Substitutions in a minibinder against a Bowmanella AIG2-like protein

The target was the gamma-glutamylcyclotransferase AIG2-like domain-containing protein from Bowmanella.

Target sequence: MSGHTLYFAYGSNMSQARLAARIPSASKLIAAELMGFVLAFNKPGMDGSAKGNLLRTGNPIDSVWGVVYQIDSAALPLLDRIEGDGYIRRTVAVYLDDIRLEVQTYLATQVQTDLKPFTWYKRHVLTGARENSLPAAHIRYISSVKAIKDPKLPRHNMEVGLYHDGTETPLVNSLAPARASVGF

Starting binder sequence: FDEEKFLEFLEKALQKQIERLEEAKKAGEKDMERVFPKALDELAFAVNEYMKAQGVGEDPESKKFKAFAVKELLKALRELRKFYEELMA

A model of the two together, with the target as the first chain:
């Protein structure tokens, strides 16, 4: 058997378009639930924004929904590099109903609570959550997270270009909602 | 998408993992704690590879078929777990 790895994405990599652009062997399998954690946007990015993180609470009523992918194990070093030094890879157990699967995921090595995600990052997270039919409450939580416009417009355009065939829709905290909130 | 053909594939993939667990049991009990999670992983992997080979994408027909395939995969994973529990009893 060739080596493959189950990878649990809970942030922007839940968008298959985003993950496949970076890890071509990635193949979406199924949505799953990680119990005893909460989703937070408190991992500091090199770009000055917040990225997603899993905060362990130990409380069984807390959970995070995400997506299990299969990737070639040979691609793990590339995925580690993409995630960067701000994350560490750990084995966690996720649940498909009552079935326990052991998967790899990324946890922040440091947290910072005074940052906000960029609107393009939140868009990746929402796109992934919606395309995988995550529970409505989880999607509503992600939608409620305040985001800020990336001051570097070329980076914004590059990130959202995965969804719009090059069309750009500016998003700011007080302006019209992103594409994902319209007509879905 | 052909649901009956998928179910035939799934049954064969499940049987392959059942046989893997039986062979591993004969080889030694220490390996079983490592083998069972891998058997679950391989069954899920086989279904995902099948869907890729069938051209399952993000269109409505693909989403409908994927929902069916995932539901049946969960049933198969539960069956494999029950088999493992009996094998190790």
């Amino acid at each position: 058997m060739s080596g493959h790895t189950l990878y649990f994405a809970y942030g922007s990599n839940m968008s298959q378009a985003r993950l496949a652009a970076r890890i071509p062997s990635a193949s979406k399998l199924i949505a799953a639930e990680l119990m005893g954690f909460v989703l937070a946007f408190n991992k500091p990015g090199m770009d000055g924004s917040a990225k997603g993180n899993l905060l362990r609470t130990g409380n069984p009523i807390d959970s995070v929904w995400g997506v299990v992918y299969q990737i070639d194990s040979a691609a793990l070093p590339l995925l580690d590099r993409i995630e960067g030094d701000g994350y560490i890879r750990r084995t966690v157990a996720v649940y498909l109903d009552d079935i326990r699967l052991e998967v790899q995921t990324y946890l922040a090595t440091q947290v910072q609570t005074d940052l906000k995600p960029f609107t393009w990052y939140k868009r990746h997270v929402l796109t992934g959550a919606r395309e995988n039919s995550l529970p409505a409450a989880h999607i509503r939580y992600i939608s409620s997270v305040k985001a800020i416009k990336d001051p570097k417009l070329p980076r914004h355009n590059m990130e959202v270009g995965l969804y719009h065939d090059g069309t750009e829709t500016p998003l700011v905290n007080s302006l019209a909602p992103a594409r994902a909130s319209v007509g879905f | 998408f052909d649901e009956e053909k998928f179910l035939e594939f799934l049954e064969k993939a499940l049987q392959k993992q059942i046989e893997r667990l039986e062979e591993a049991k004969k080889a030694g009990e220490k390996d079983m704690e490592r083998v069972f999670p891998k058997a679950l992983d391989e069954l899920a992997f086989a279904v995902n590879e099948y869907m890729k080979a069938q051209g399952v994408g993000e269109d409505p027909e693909s989403k409908k078929f994927k929902a069916f395939a995932v539901k049946e995969l969960l049933k198969a994973l539960r069956e494999l777990r029950k088999f493992y529990e009996e094998l190790m009893a």

All structures and effects on binding described here came from computational prediction, not laboratory measurement.

The first candidate carried K66Y in binder helix 3, where the lysine only grazed target K28 and L29. For this binder, the substitution was predicted to hinder binding, and the starting design remained the current lead. The variant could not be placed reliably on the target, possibly because tyrosine was too bulky for this site.

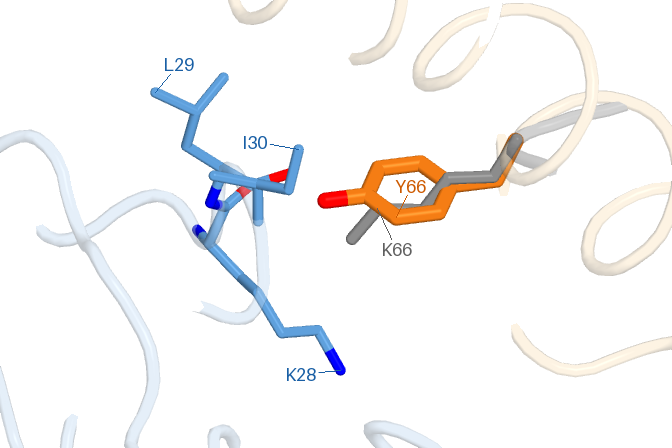
K66Y laid onto the earlier design's pose near target K28, L29 and I30, with the old side chain gray, the new one orange and target residues blue. These views use one predicted model apiece and draw its polar contacts as dashes; the text goes by what most predictions agree on, which may be fewer bonds.

R78M replaced a helix 3 arginine that formed salt bridges with target loop residues D97 and D98 and rested against I99. Once it was introduced, the modelled interaction weakened, so R78 was retained. No dependable bound arrangement emerged. Methionine could imitate the arginine's hydrocarbon stem, but presumably could not make up for its charge beside the acidic loop.

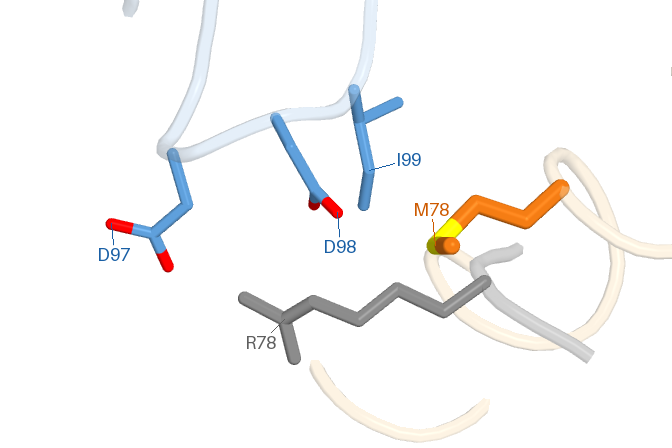
R78M beside target D97, D98 and I99.

N48Y altered a helix 2 asparagine that hydrogen-bonded to target S27 and lay against Q70. The variant's predicted engagement with the target faded, and it was set aside. Its position on the target was uncertain, perhaps because a large ring fitted poorly against these strand residues.

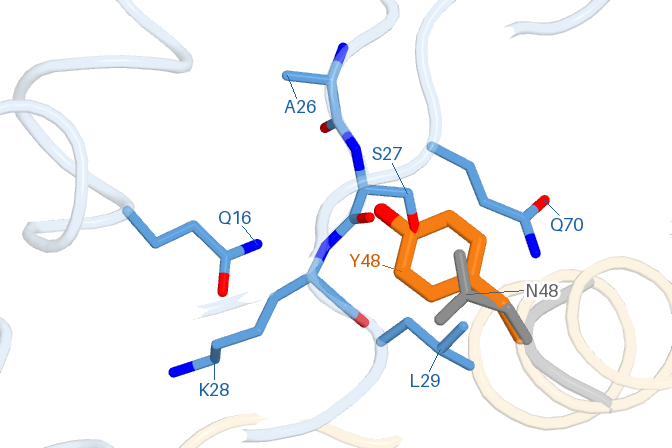
N48Y laid onto the earlier pose, near target S27, K28, L29 and Q70.

K66H exchanged the lysine skimming target K28 and L29 for histidine. The computed consequence for complex formation was a gain, and this candidate became the current lead. H66 touched the same residues just as lightly, so the contacts did not explain the result. A compact, mostly neutral ring may have eased repulsion from target K28 without the bulk of tyrosine.

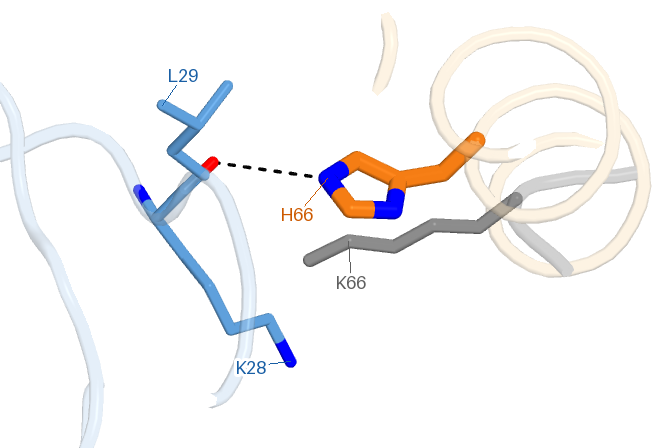
K66H beside target K28 and L29.

L74Y changed a helix 3 leucine nestled against target I30 and L96. With it, the binder was predicted to bind far less tightly than the current lead, and leucine was kept. No reliable complex was obtained. These aliphatic target residues probably could not accommodate a longer, rigid side chain with a polar tip.

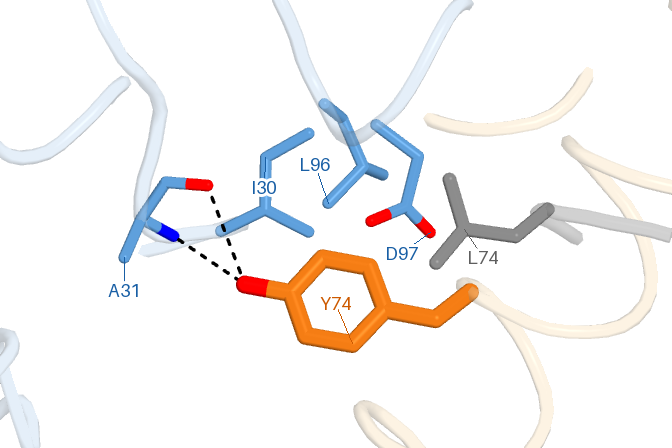
L74Y among target I30, A31, L96 and D97.

E42Y placed an aromatic ring in helix 2, where the glutamate had made only marginal contact with target S2. The predicted result was much poorer binding, and the candidate was dropped. Its binding geometry was unresolved. Because the original contact was so slight, crowding near the target's N terminus seemed a likelier cause than loss of the glutamate.

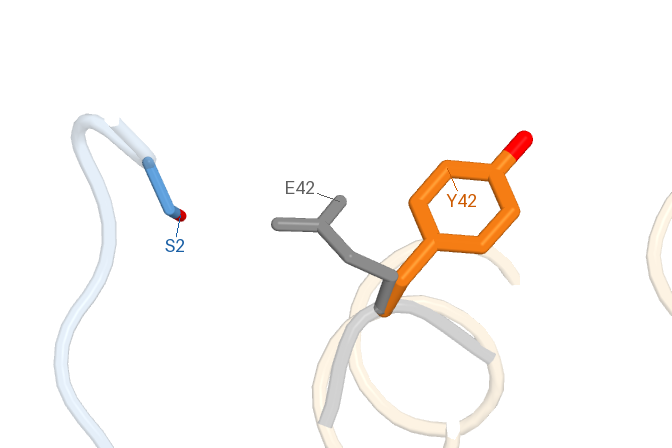
E42Y laid onto the earlier pose, near target S2.

N48D converted the amide that contacted target S27 and Q70 into a carboxylate of similar size. For this binder, the substitution greatly hindered modelled binding and was not adopted. The variant found no well-defined placement. Aspartate's side chain cannot donate a hydrogen bond, and its charge may have been costly to shield from water here.

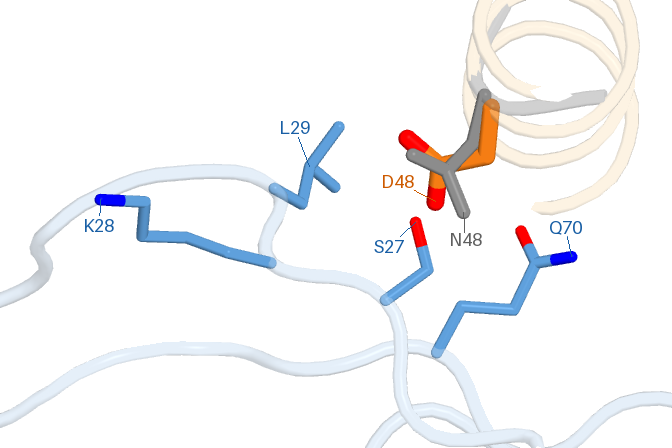
N48D laid onto the earlier pose, near target S27, K28, L29 and Q70.

L74E put an acid in place of the leucine lying against target I30 and L96. Once it was introduced, the predicted interaction weakened sharply, and L74 again stayed. The complex could not be modelled with confidence. Together with the tyrosine result, this suggested that the target patch preferred a nonpolar partner of moderate size.

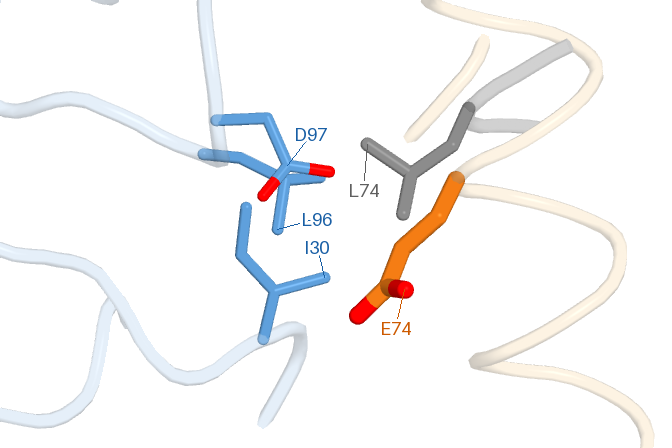
L74E beside target I30, L96 and D97.

P37N replaced a helix 2 proline that had no consistent contact with the target. The variant's predicted engagement intensified greatly, and it became the current lead, with H66 retained. N37 formed a hydrogen bond to target E102, while binder K52 lost its contact with target S27. Both the new bond and the removal of a proline, which interrupts helical backbone hydrogen bonding, may have contributed.

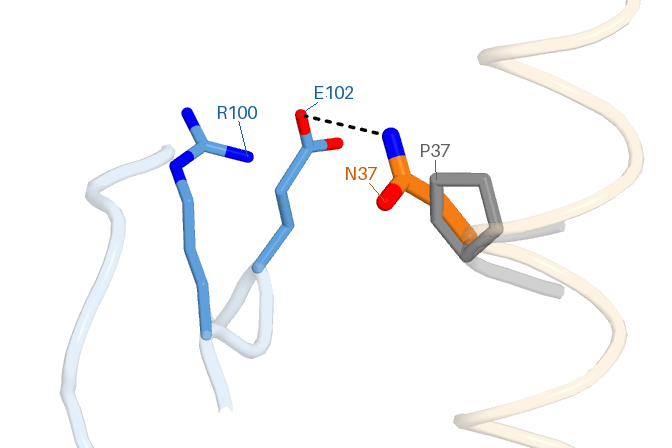
P37N near target R100 and E102.

E49D shortened a helix 2 acid that hydrogen-bonded to target Q70. The outcome was a computed gain in complex formation, and D49 was carried forward. It hydrogen-bonded to both target H4 and Q70 and also leaned on H4. Binder F45 gained contacts with target T5 and L6, while binder D41 lost its hydrogen bond and packing with H4. The shorter side chain probably positioned its carboxylate better between the two polar partners.

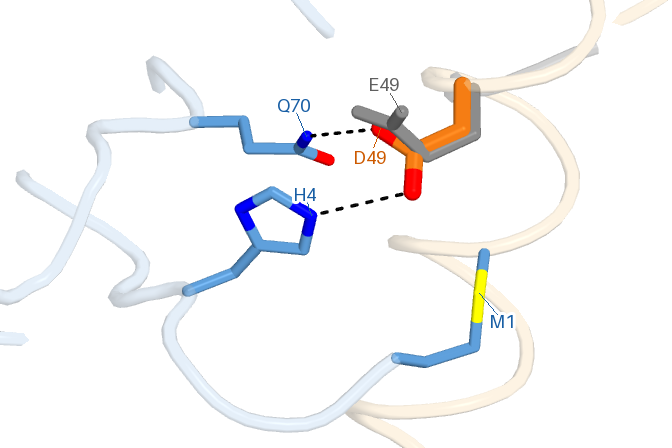
E49D with target M1, H4 and Q70.

F45L removed the helix 2 aromatic ring that lay across target H4, T5, L6 and Q70. With leucine there, the binder was expected to bind much less tightly, so F45 was kept. L45 still reached H4, L6 and Q70, but not T5. New packing of binder N37, D41 and N48 against target E102, L6 and L29, respectively, did not compensate, suggesting that a broad, flat ring covered these strands better.

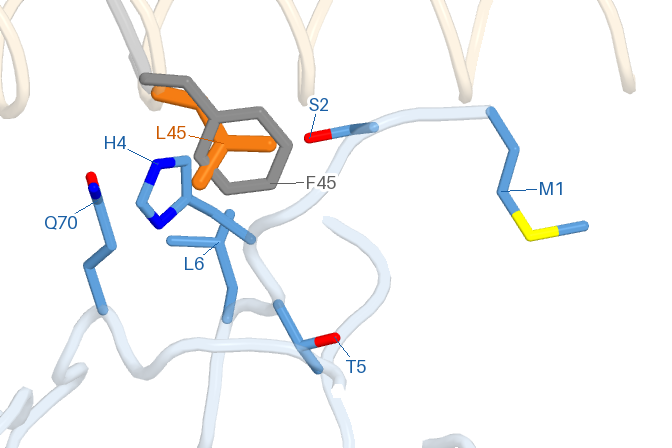
F45L with target H4, T5, L6 and Q70.

E42A trimmed the glutamate that brushed target M1 and S2 to a methyl side chain. On balance, predicted binding was essentially unaffected, and the current lead stood. A42 made no persistent target contact, and binder H66 lost its packing against target L29. Tolerance of alanine supported the idea that bulk had been the difficulty with tyrosine.

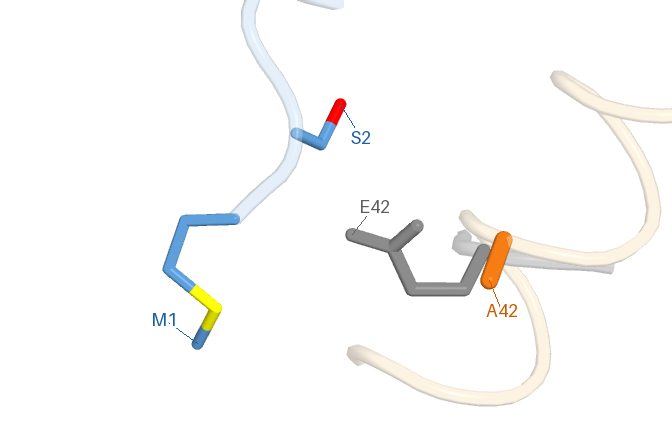
E42A near target M1 and S2.

N48V introduced a small, branched hydrophobic residue where the asparagine now hydrogen-bonded to target S27 and Q70 and also pressed against Q70. For this binder, the substitution was predicted to help binding, and it joined H66, N37 and D49 in the current lead. V48 gave up the hydrogen bonds and settled against target L29 and Q70, while binder H66 lost packing with L29. Compact nonpolar contact apparently suited this site better than polar bonding.

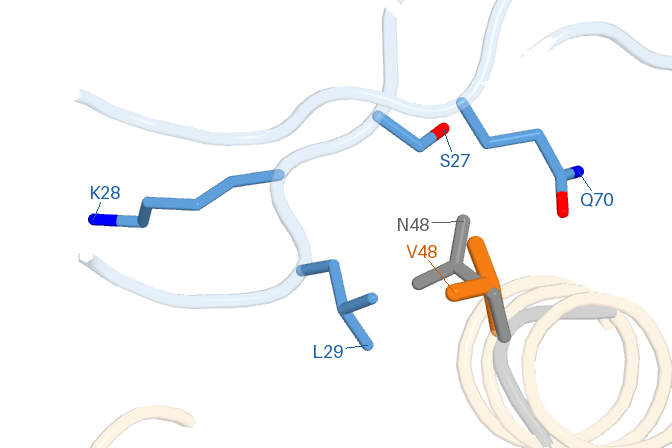
N48V among target S27, K28, L29 and Q70.

V48E exchanged that valine, seated against target L29 and Q70, for glutamate. Once it was introduced, the computed interaction weakened severely, and valine was retained. No trustworthy bound structure resulted. As with aspartate, a negative charge was probably unfavorable beside target L29, despite the neighboring K28.

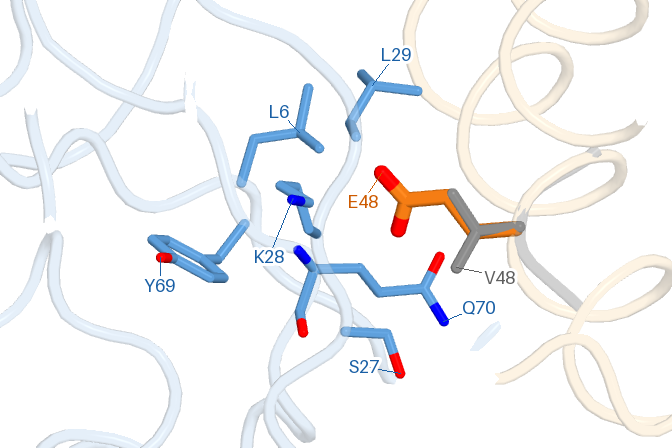
V48E laid onto the earlier pose, near target S27, K28, L29 and Q70.

L77M lengthened a helix 3 side chain that contacted target I99. The variant's modelled engagement remained about steady, and the substitution was not carried forward. M77 reached target L101 as well as I99, binder L74 also met I99, and binder N37 regained a hydrogen bond to target E102 that had lapsed in the current lead. These additions brought no clear benefit, perhaps because ordering a flexible methionine offset them.

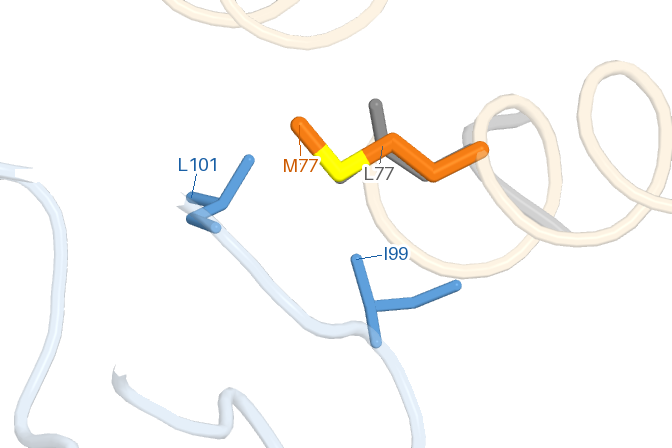
L77M beside target I99 and L101.

D49L placed a hydrophobic residue where the aspartate hydrogen-bonded to target H4 and Q70. The predicted consequence for complex formation was a large loss, and D49 stayed. L49 scarcely reached either partner. Binder E42 also lost a hydrogen bond to target S2, although binder K52 gained one to the backbone of target S25. The site evidently called for a hydrogen-bond acceptor, which leucine's side chain could not provide.

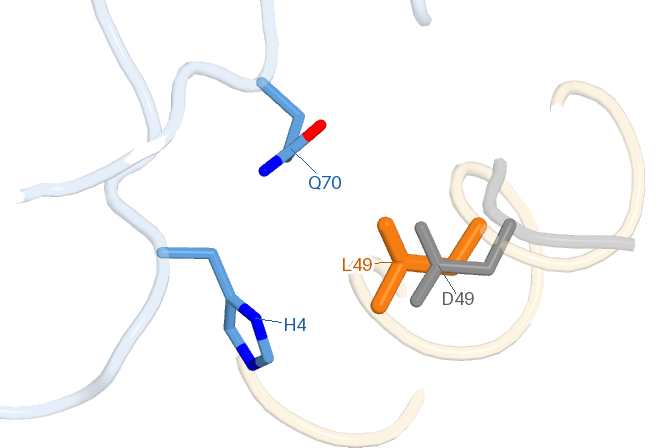
D49L beside target H4 and Q70.

H66R put a long, positively charged side chain in place of the histidine lightly touching target K28 and L29. With it, the binder was predicted to bind less tightly, and histidine was kept. R66 made similarly faint contacts, binder E58 gained a salt bridge with target K28, and binder D49 lost packing against target H4. The contacts gave no clear explanation, but the result was consistent with positive charge at position 66 being unfavorable near K28.

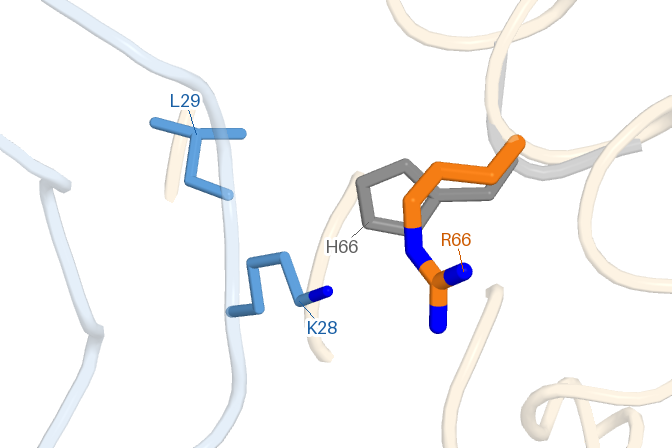
H66R beside target K28 and L29.

D49E restored the starting glutamate in place of the aspartate bonded to target H4 and Q70. The net prediction was poorer binding, leaving the current lead unchanged. E49 kept only the hydrogen bond to Q70, reinforcing the inference that side-chain length determined whether this acid could engage both partners.

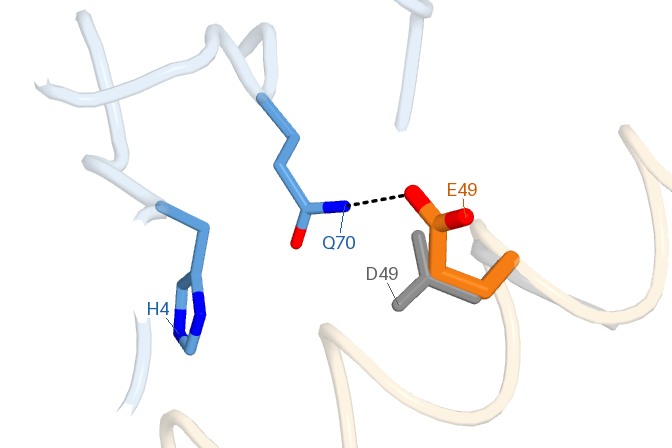
D49E beside target H4 and Q70.

The best design overall combined P37N, N48V, E49D and K66H. It was predicted to bind far better than the starting design, and its interface was modelled with confidence.

Final binder sequence: FDEEKFLEFLEKALQKQIERLEEAKKAGEKDMERVFNKALDELAFAVVDYMKAQGVGEDPESKKFHAFAVKELLKALRELRKFYEELMA

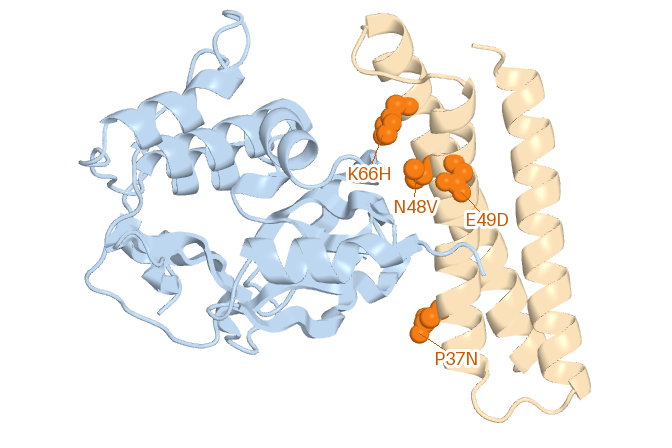
The whole final complex, with the target pale blue, the binder pale orange and the side chains that differ from the start shown as orange spheres.

Taken together, the predictions favored a binder that laid two helices against the target's strands and adjoining loops. On binder helix 2, they favored an aromatic F45 over target H4, T5, L6 and Q70, a compact nonpolar V48 against target L29 and Q70, and a short acidic D49 bridging target H4 and Q70. Asparagine was strongly preferred to proline at binder position 37, although its bond to target E102 did not persist in the final model.

On binder helix 3, the modelled interface rested on aliphatic V70, L74 and L77 against target I30, L96 and I99, respectively, and on basic R78 and R81 at the target's acidic D97–D98 loop. Of these, V70 and R81 were never varied. Histidine was the best residue tried at binder position 66, while alanine at 42 and methionine at 77 were tolerated. The predictions argued against tyrosine at binder positions 42, 48, 66 and 74, acids at 48 and 74, and long basic residues at 66, and against giving up the ring at 45, the short carboxylate at 49 or the positive charge at 78.